Biochemist: The target is a CMP/dCMP-type deaminase domain-containing protein from the Terrabacteria group.

Target sequence: MCGTVGAAIETATGDVFVGVCVDTASSLGFCAEHSAAAAMLTAGQSEIVRMVAVDRHGAVLAPCGRCREFIIQLDEANVDTLVMTDLDSSIALRELLPFR

Starting nanobody: QVQLVESGGGLVQAGGSLRLSCAASGNNAIMYYMGWYRQTPGSQRELVATILLTRNSDAGNTNYVDSVKGRFTISGDNAKNTVYLQMSSLKPEDTAVYYCNLVRILIREMRAESYWGQGTQVTVSS

Predicted structure:
Amino acid sequence: MCGTVGAAIETATGDVFVGVCVDTASSLGFCAEHSAAAAMLTAGQSEIVRMVAVDRHGAVLAPCGRCREFIIQLDEANVDTLVMTDLDSSIALRELLPFR
Amino acid sequence: QVQLVESGGGLVQAGGSLRLSCAASGNNAIMYYMGWYRQTPGSQRELVATILLTRNSDAGNTNYVDSVKGRFTISGDNAKNTVYLQMSSLKPEDTAVYYCNLVRILIREMRAESYWGQGTQVTVSS
């Protein structure tokens, strides 16, 4: 997803970080979740309790496999991050990584 | 609850300009989309432009449908919870009811919500 996706993450301290997807012509872009996490890391935090991404139409977008792995690599606790998968559904990130 | 009030529509000659406004009340989200859609009788509502707004008011990713690129500009004013659509070089095919939309993310509640205004008529005469 690119250009029109926003993501939000809430850390264990209750802080919220947001980011947008970056879309470039040369495939140098990255997902909105990466952007939000970069802001969080810059602020010195790594433990994420909740995460969501949505497009411009309000559709919830589950993270792709690359984003799932990236988030878990930031902190071991992030296997328990609740990820919004639909307007009223969420699951723990560990459930989206069946062979870890 | 979020309420959206559109204004700025009207009648204009082809080649002219209009500025639409959409004021949002009751929105306290840290991240939300606002945008404009338009609809002619007998057709589906069409996306025109969106802007992603965040708690940090200098974040303003915009997106446009190809038919309005270069002619329309969406902008936001986070302090006023208002977005604008500056329409230039208007064509008769831009005639439609223009609707404001807001989609907000409520991360602590793990949900998103969508709201619509009542619409404002834009008529472009040839």
């Amino acid at each position: 997803m690119c250009g029109t996706v926003g993501a939000a993450i809430e850390t264990a301290t209750g802080d919220v970080f947001v980011g947008v997807c970056v879309d470039t012509a040369s495939s140098l872009g990255f997902c909105a979740e990466h952007s939000a996490a970069a802001a969080m890391l810059t602020a010195g935090q790594s433990e994420i309790v909740r995460m969501v991404a949505v497009d411009r139409h309000g559709a919830v977008l589950a993270p792709c496999g690359r984003c799932r792995e990236f988030i878990i690599q930031l902190d071991e606790a992030n296997v328990d991050t609740l990820v919004m998968t639909d307007l009223d559904s969420s699951i723990a990130l560990r459930e989206l990584l069946p062979f870890r | 609850q979020v309420q959206l009030v559109e204004s700025g529509g009207g009648l204009v000659q082809a080649g002219g300009s209009l500025r639409l406004s959409c004021a949002a009340s009751g929105n306290n989200a840290i991240m939300y989309y606002m945008g404009w859609y338009r609809q002619t009788p007998g057709s589906q509502r069409e996306l025109v432009a969106t802007i992603l707004l965040t708690r940090n008011s200098d974040a303003g990713n915009t997106n446009y449908v190809d038919s309005v690129k270069g002619r329309f500009t969406i902008s936001g004013d986070n302090a006023k919870n208002t977005v604008y659509l500056q329409m230039s070089s208007l064509k008769p095919e831009d005639t439609a009811v223009y609707y404001c939309n807001l989609v907000r993310i409520l991360i602590r509640e793990m949900r998103a919500e969508s709201y619509w205004g009542q619409g404002t008529q834009v008529t472009v005469s040839s």

Structural biologist: All the structures and outcomes here are computed rather than measured, so they are plausible predictions that remain untested.

Biochemist: Numbering straight along each chain, the first round makes R55I/M110F in the binder. What do those residues touch?

Structural biologist: R55, in CDR2, has no lasting contact. M110, in CDR3, lies against target R50, L82, V83 and M84. Predicted affinity falls with the pair, and the variant has no reliable pose. A rigid ring may fit that patch less well than flexible methionine, but either mutation could be responsible. The starting design remains the running best.

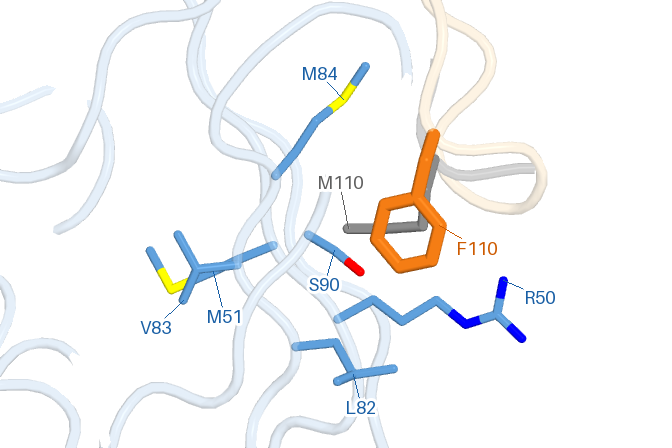
M110F near target R50, L82, V83 and M84, with the old side chain gray, the new one orange and target residues blue. In every panel, a dashed line is a polar contact in that particular model; the description keeps to bonds found in a majority of the models.

Biochemist: What about I107W, also in CDR3?

Structural biologist: I107 nestles among target A8, I9, E10, V16, R50 and V52. Predicted affinity falls sharply, and the model cannot place the binder with confidence. Tryptophan is probably too bulky for a spot that isoleucine already fills.

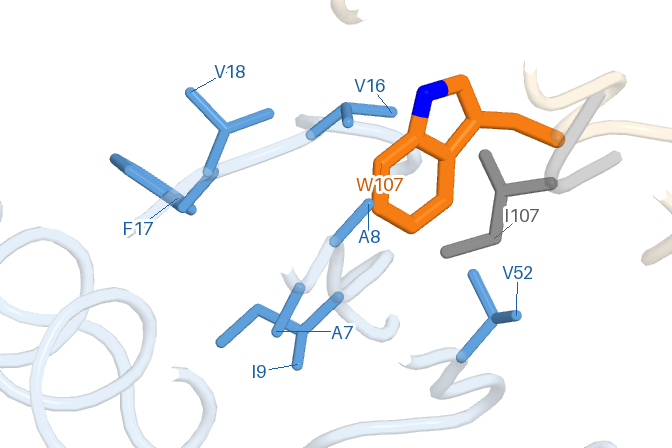
I107W overlaid on the earlier pose, beside target A8, I9, V16 and V52.

Biochemist: And R55V on its own?

Structural biologist: It replaces the CDR2 arginine that has no steady partner, and predicted affinity stays about level. Valine finds no partner either, while binder N63 loses its hydrogen bond to target R56. Position 55 seems to contribute little. That casts some suspicion on M110F in the first round, though valine is not isoleucine. The running best keeps R55.

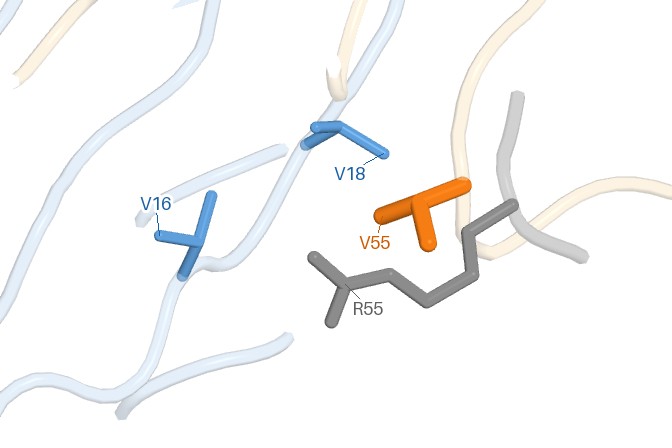
R55V with target V16 and V18.

Biochemist: What happens with Y33K in CDR1?

Structural biologist: Y33 hydrogen-bonds to the backbone of target T4, V5, G6 and V54, and rests against T4, V54, D55 and R56. With lysine, predicted affinity falls, and no dependable pose emerges. A positive charge may be unwelcome in this partly nonpolar spot, close to the target's own R56.

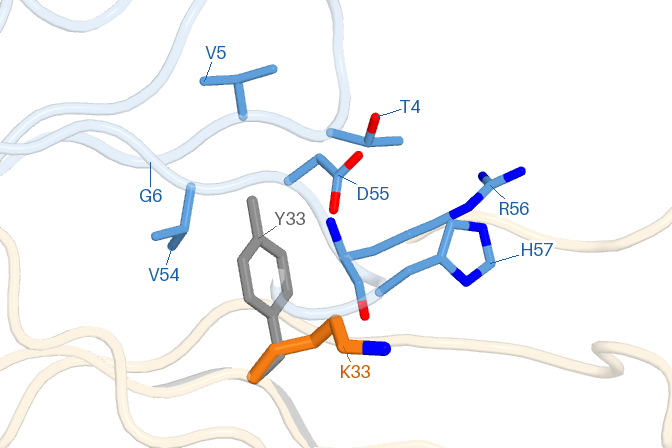
Y33K overlaid on the earlier pose, near target T4, V5, G6, V54 and R56.

Biochemist: How does I107L compare with the running best?

Structural biologist: This is again the isoleucine between target A8, I9, E10, V16, R50 and V52. There is no appreciable change in predicted affinity. Leucine keeps most of those neighbours, trading V16 for M51. Elsewhere, binder Y33 meets target G58, binder L47 meets target H57, and binder T50 hydrogen-bonds to the backbone of target R56, all without net benefit. The site appears to accept an aliphatic side chain of this size with either branching. I107 stays.

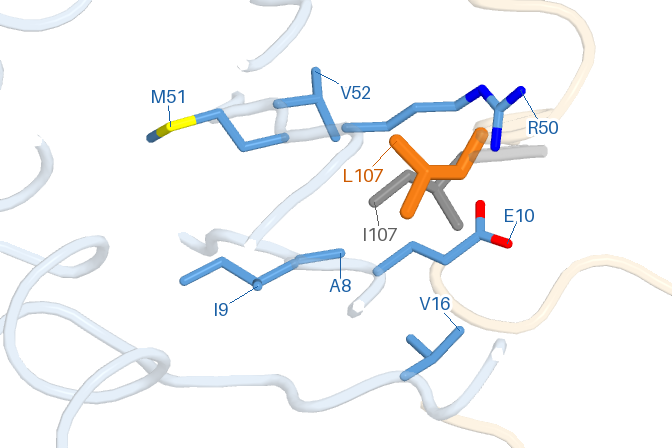
I107L among target A8, I9, E10, V16, R50, M51 and V52.

Biochemist: Next is V103L. Where does that valine sit?

Structural biologist: In CDR3, against target G58. Predicted affinity rises, and V103L joins the running best. Leucine touches the same glycine, so the contacts alone don't explain the gain. Glycine leaves its backbone exposed, and a longer nonpolar side chain may cover it more snugly.

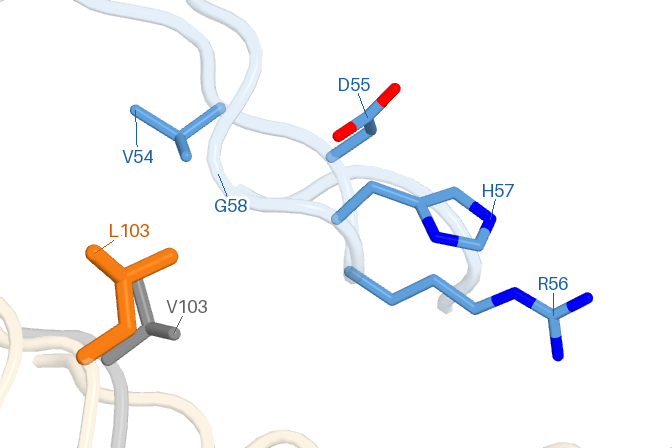
V103L beside target V54, H57 and G58.

Biochemist: Then what does L103Q do?

Structural biologist: It puts a polar amide in place of the leucine on target G58, and predicted affinity falls. Glutamine only grazes target H57 and G58. Binder Y33 loses its hydrogen bonds to target G6 and V54, and binder M31 leaves target V18. New contacts from binder I30, Y33 and A112, to target V18, G58 and L87 respectively, don't compensate. Nonpolar character seems to matter here as well as reach.

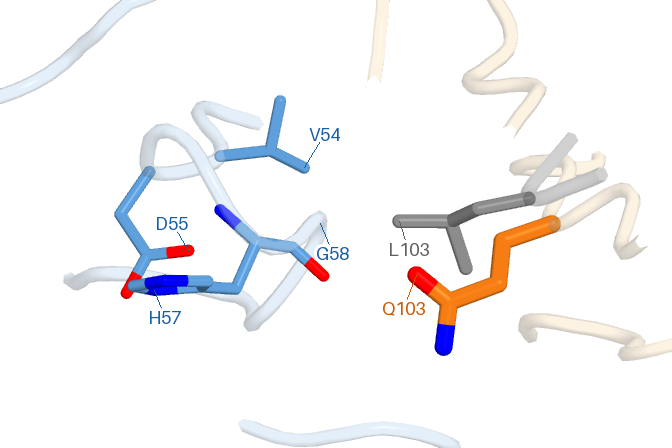
L103Q near target H57 and G58.

Biochemist: And L103P?

Structural biologist: Replacing that same leucine on target G58 makes predicted affinity fall steeply, leaving no trustworthy pose. Proline is short and has no backbone NH, so it probably gives up the contact and distorts the base of CDR3 too. L103 is retained.

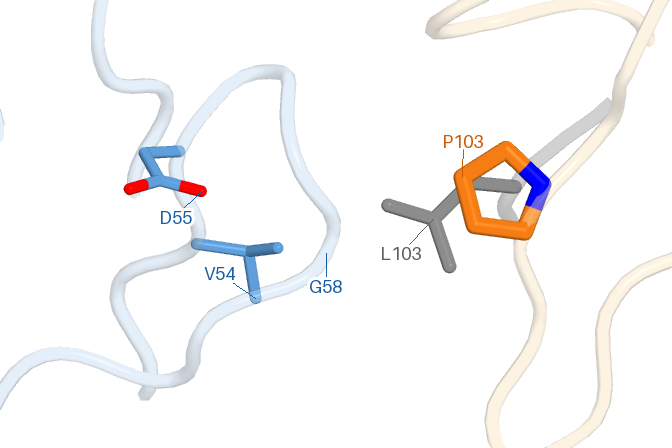
L103P overlaid on the earlier pose, with target V54, D55 and G58.

Biochemist: The next round combines M31I/I107P. What are they replacing?

Structural biologist: M31, in CDR1, lies on target G6, A7 and V18, while I107 occupies its site around target A8, I9 and V52. The result is a large fall in predicted affinity, with the binder's placement uncertain. Proline could bend CDR3 and underfill that site, but isoleucine at 31 could also fit poorly. The pair doesn't separate those possibilities.

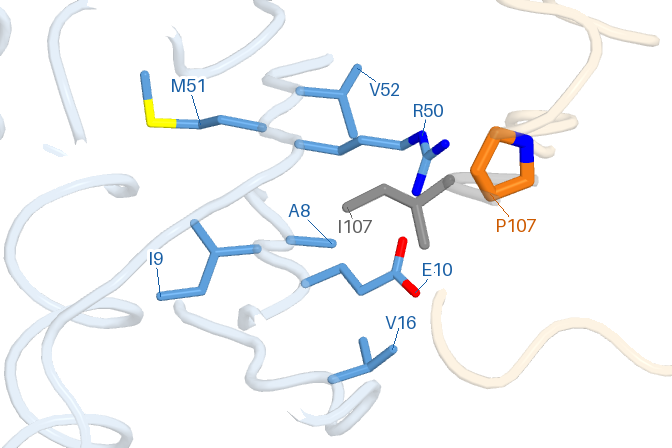
I107P overlaid on the earlier pose, among target A8, I9, E10, V16, R50 and V52.

Biochemist: What about T50L/M110F?

Structural biologist: Binder T50, in CDR2, touches target R56, and M110 still lies against target R50, L82, V83 and M84. Predicted affinity falls a long way, and the model settles on no convincing pose. Both mutations add bulk where the surfaces already meet, so crowding at either is plausible. Neither is kept.

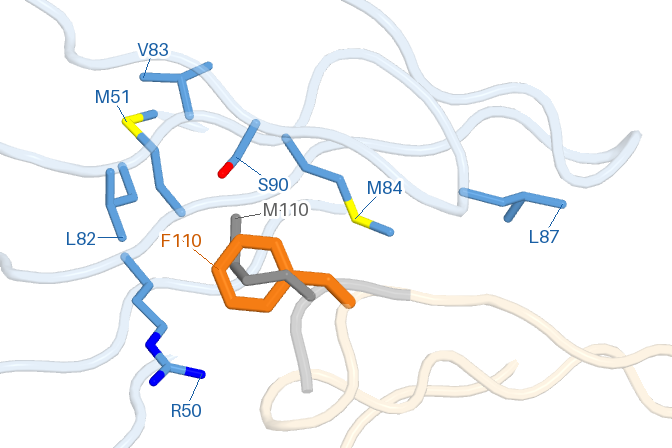
M110F beside target R50, L82, V83 and M84.

Biochemist: Back in CDR1, how does Y33V fare?

Structural biologist: In the running best, Y33 hydrogen-bonds to the backbone of target T4, G6 and V54 and presses on V54, D55 and R56. Valine makes predicted affinity rise, so it is carried forward. V33 touches only target G58, but its neighbours adjust. Binder I30 gains target V18, M31 shifts from V18 to V54, and binder T50 exchanges its packing on target R56 for a hydrogen bond to that residue's backbone.

Biochemist: Why would valine differ from lysine, when both remove the ring?

Structural biologist: Tyrosine's hydrogen bonds are evidently dispensable in the model. A compact nonpolar residue may let the surrounding loops settle against the target, whereas lysine brings length and a charge that is costly to bury.

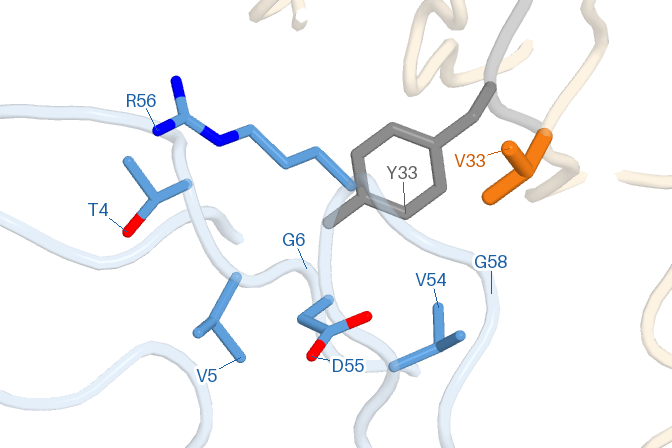
Y33V near target T4, G6, V54, R56 and G58.

Biochemist: Now T50W in the binder?

Structural biologist: T50 holds that hydrogen bond to the backbone of target R56. Predicted affinity falls heavily. Yet tryptophan keeps the bond and lies against target V5, R56 and H57, while binder N61 and N63 gain hydrogen bonds to the target backbone. The cost appears elsewhere: binder I30, M31 and L52 lose target V18, V54 and R56, respectively. The large ring probably wedges the surfaces apart, so new local contacts can mislead. T50 stays.

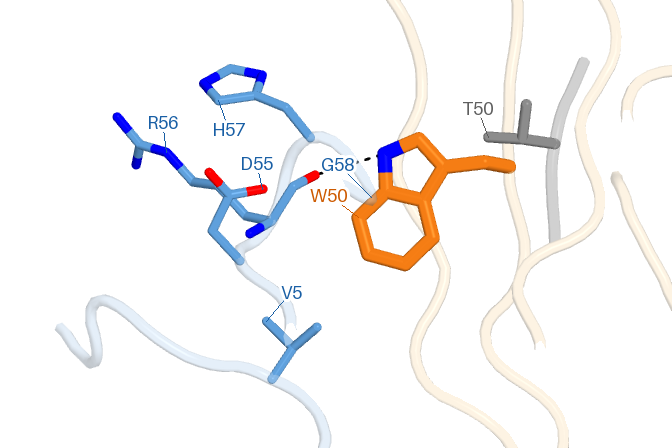
T50W beside target V5, R56 and H57.

Biochemist: What does L52E do in the same loop?

Structural biologist: L52 sits against target V5 and R56. Glutamate brings a large fall in predicted affinity and no well-defined pose. One might expect it to pair with the arginine, but a nearby opposite charge doesn't guarantee a salt bridge. More likely it sacrifices nonpolar packing and puts a carboxylate where it is poorly solvated.

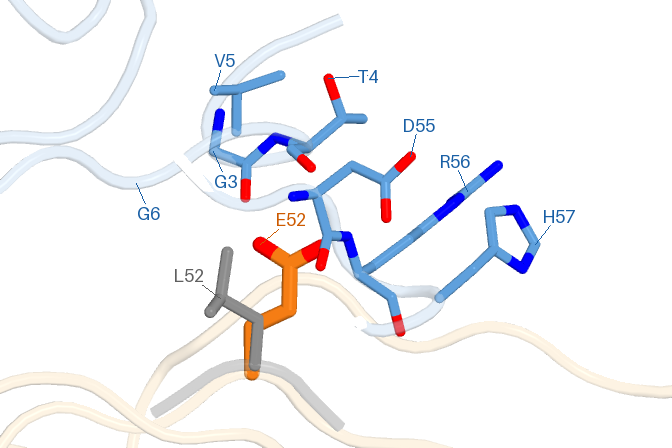
L52E overlaid on the earlier pose, near target V5 and R56.

Biochemist: And M110Y/R111M in CDR3?

Structural biologist: M110 now touches target S90 as well as R50, L82, V83 and M84. R111 only brushes target M84, L87 and D88. Here predicted affinity falls markedly, again without a credible pose. Every variant with an aromatic residue at 110 has lost ground, which suggests the patch prefers methionine. Each carries a second mutation, however, so that remains unproven.

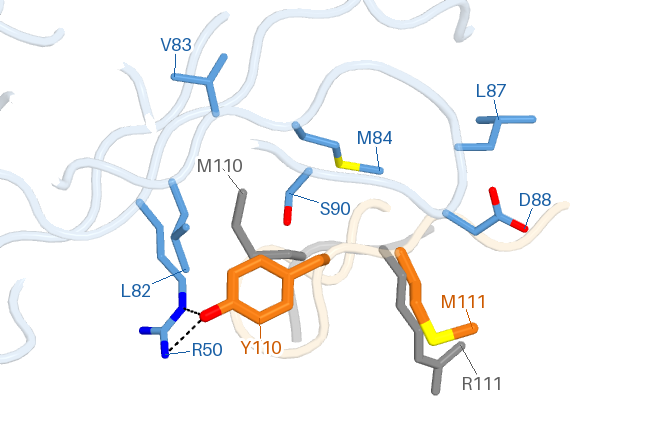
M110Y/R111M near target R50, L82, M84, L87, D88 and S90.

Biochemist: What about R108K?

Structural biologist: R108, in CDR3, lies against target E10, forms a salt bridge with it and hydrogen-bonds to the backbone of target G14. Predicted affinity is essentially unchanged. Lysine reproduces all of those interactions, suggesting that a long, positively charged side chain is sufficient. The running best keeps arginine.

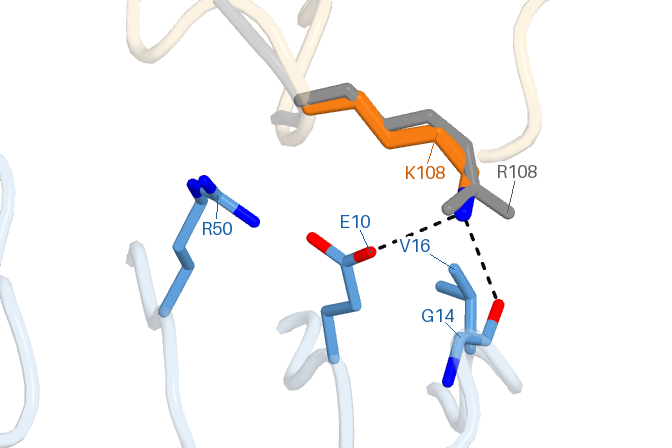
R108K with target E10 and G14.

Biochemist: How does T54I/S114K turn out?

Structural biologist: Binder T54, in CDR2, rests on target V18, and S114, in CDR3, has no persistent contact. Together the mutations make predicted affinity rise, and both enter the running best. I54 stays on V18, K114 just skims target L87, and binder L103 loses a contact with L87. Isoleucine should suit a valine neighbour better than polar threonine does, but neither mutation appears alone, so the credit can't be assigned.

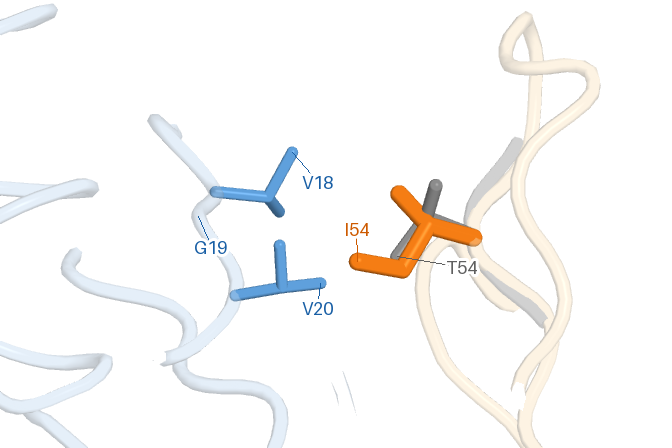
T54I beside target V18, G19 and V20.

Biochemist: Which design is best overall?

Structural biologist: The one carrying Y33V/T54I/V103L/S114K. Its predicted affinity is far above that of the start, though the modelled interface is only moderately confident.

Final nanobody: QVQLVESGGGLVQAGGSLRLSCAASGNNAIMYVMGWYRQTPGSQRELVATILLIRNSDAGNTNYVDSVKGRFTISGDNAKNTVYLQMSSLKPEDTAVYYCNLLRILIREMRAEKYWGQGTQVTVSS

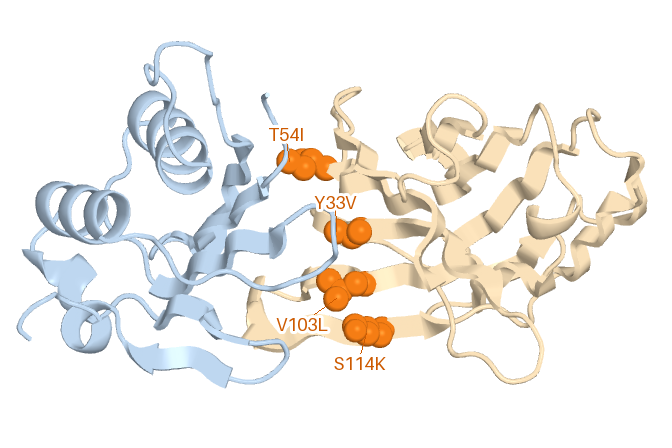
The whole final complex, with the target pale blue, the binder pale orange and the side chains that differ from the start as orange spheres.

Biochemist: So what does this target want from a binder?

Structural biologist: The predictions favor mainly aliphatic side chains across its strands. Binder I30, M31 and I54 cover the area around target G6, A7, V16, V18 and V54. In CDR3, I105 meets target V52, isoleucine or leucine at 107 fits by target A8, I9, R50 and V52, and M110 lies on target L82 to M84. Arginine or lysine at 108 pairs with target E10, and binder A112 makes a backbone hydrogen bond with target L87.

Around the target's R56 to G58 loop, the predictions favor compact valine at binder position 33, leucine at 52 and 103, and small threonine at 50, with framework N61, T62 and N63 adding hydrogen bonds. They disfavor tryptophan at 50 or 107, lysine at 33, glutamate at 52, and glutamine or proline at 103. Aromatics at 110 and proline at 107 also look risky, though they appear only alongside other mutations. Overall, the model favors side chains that fit closely without displacing their neighbours.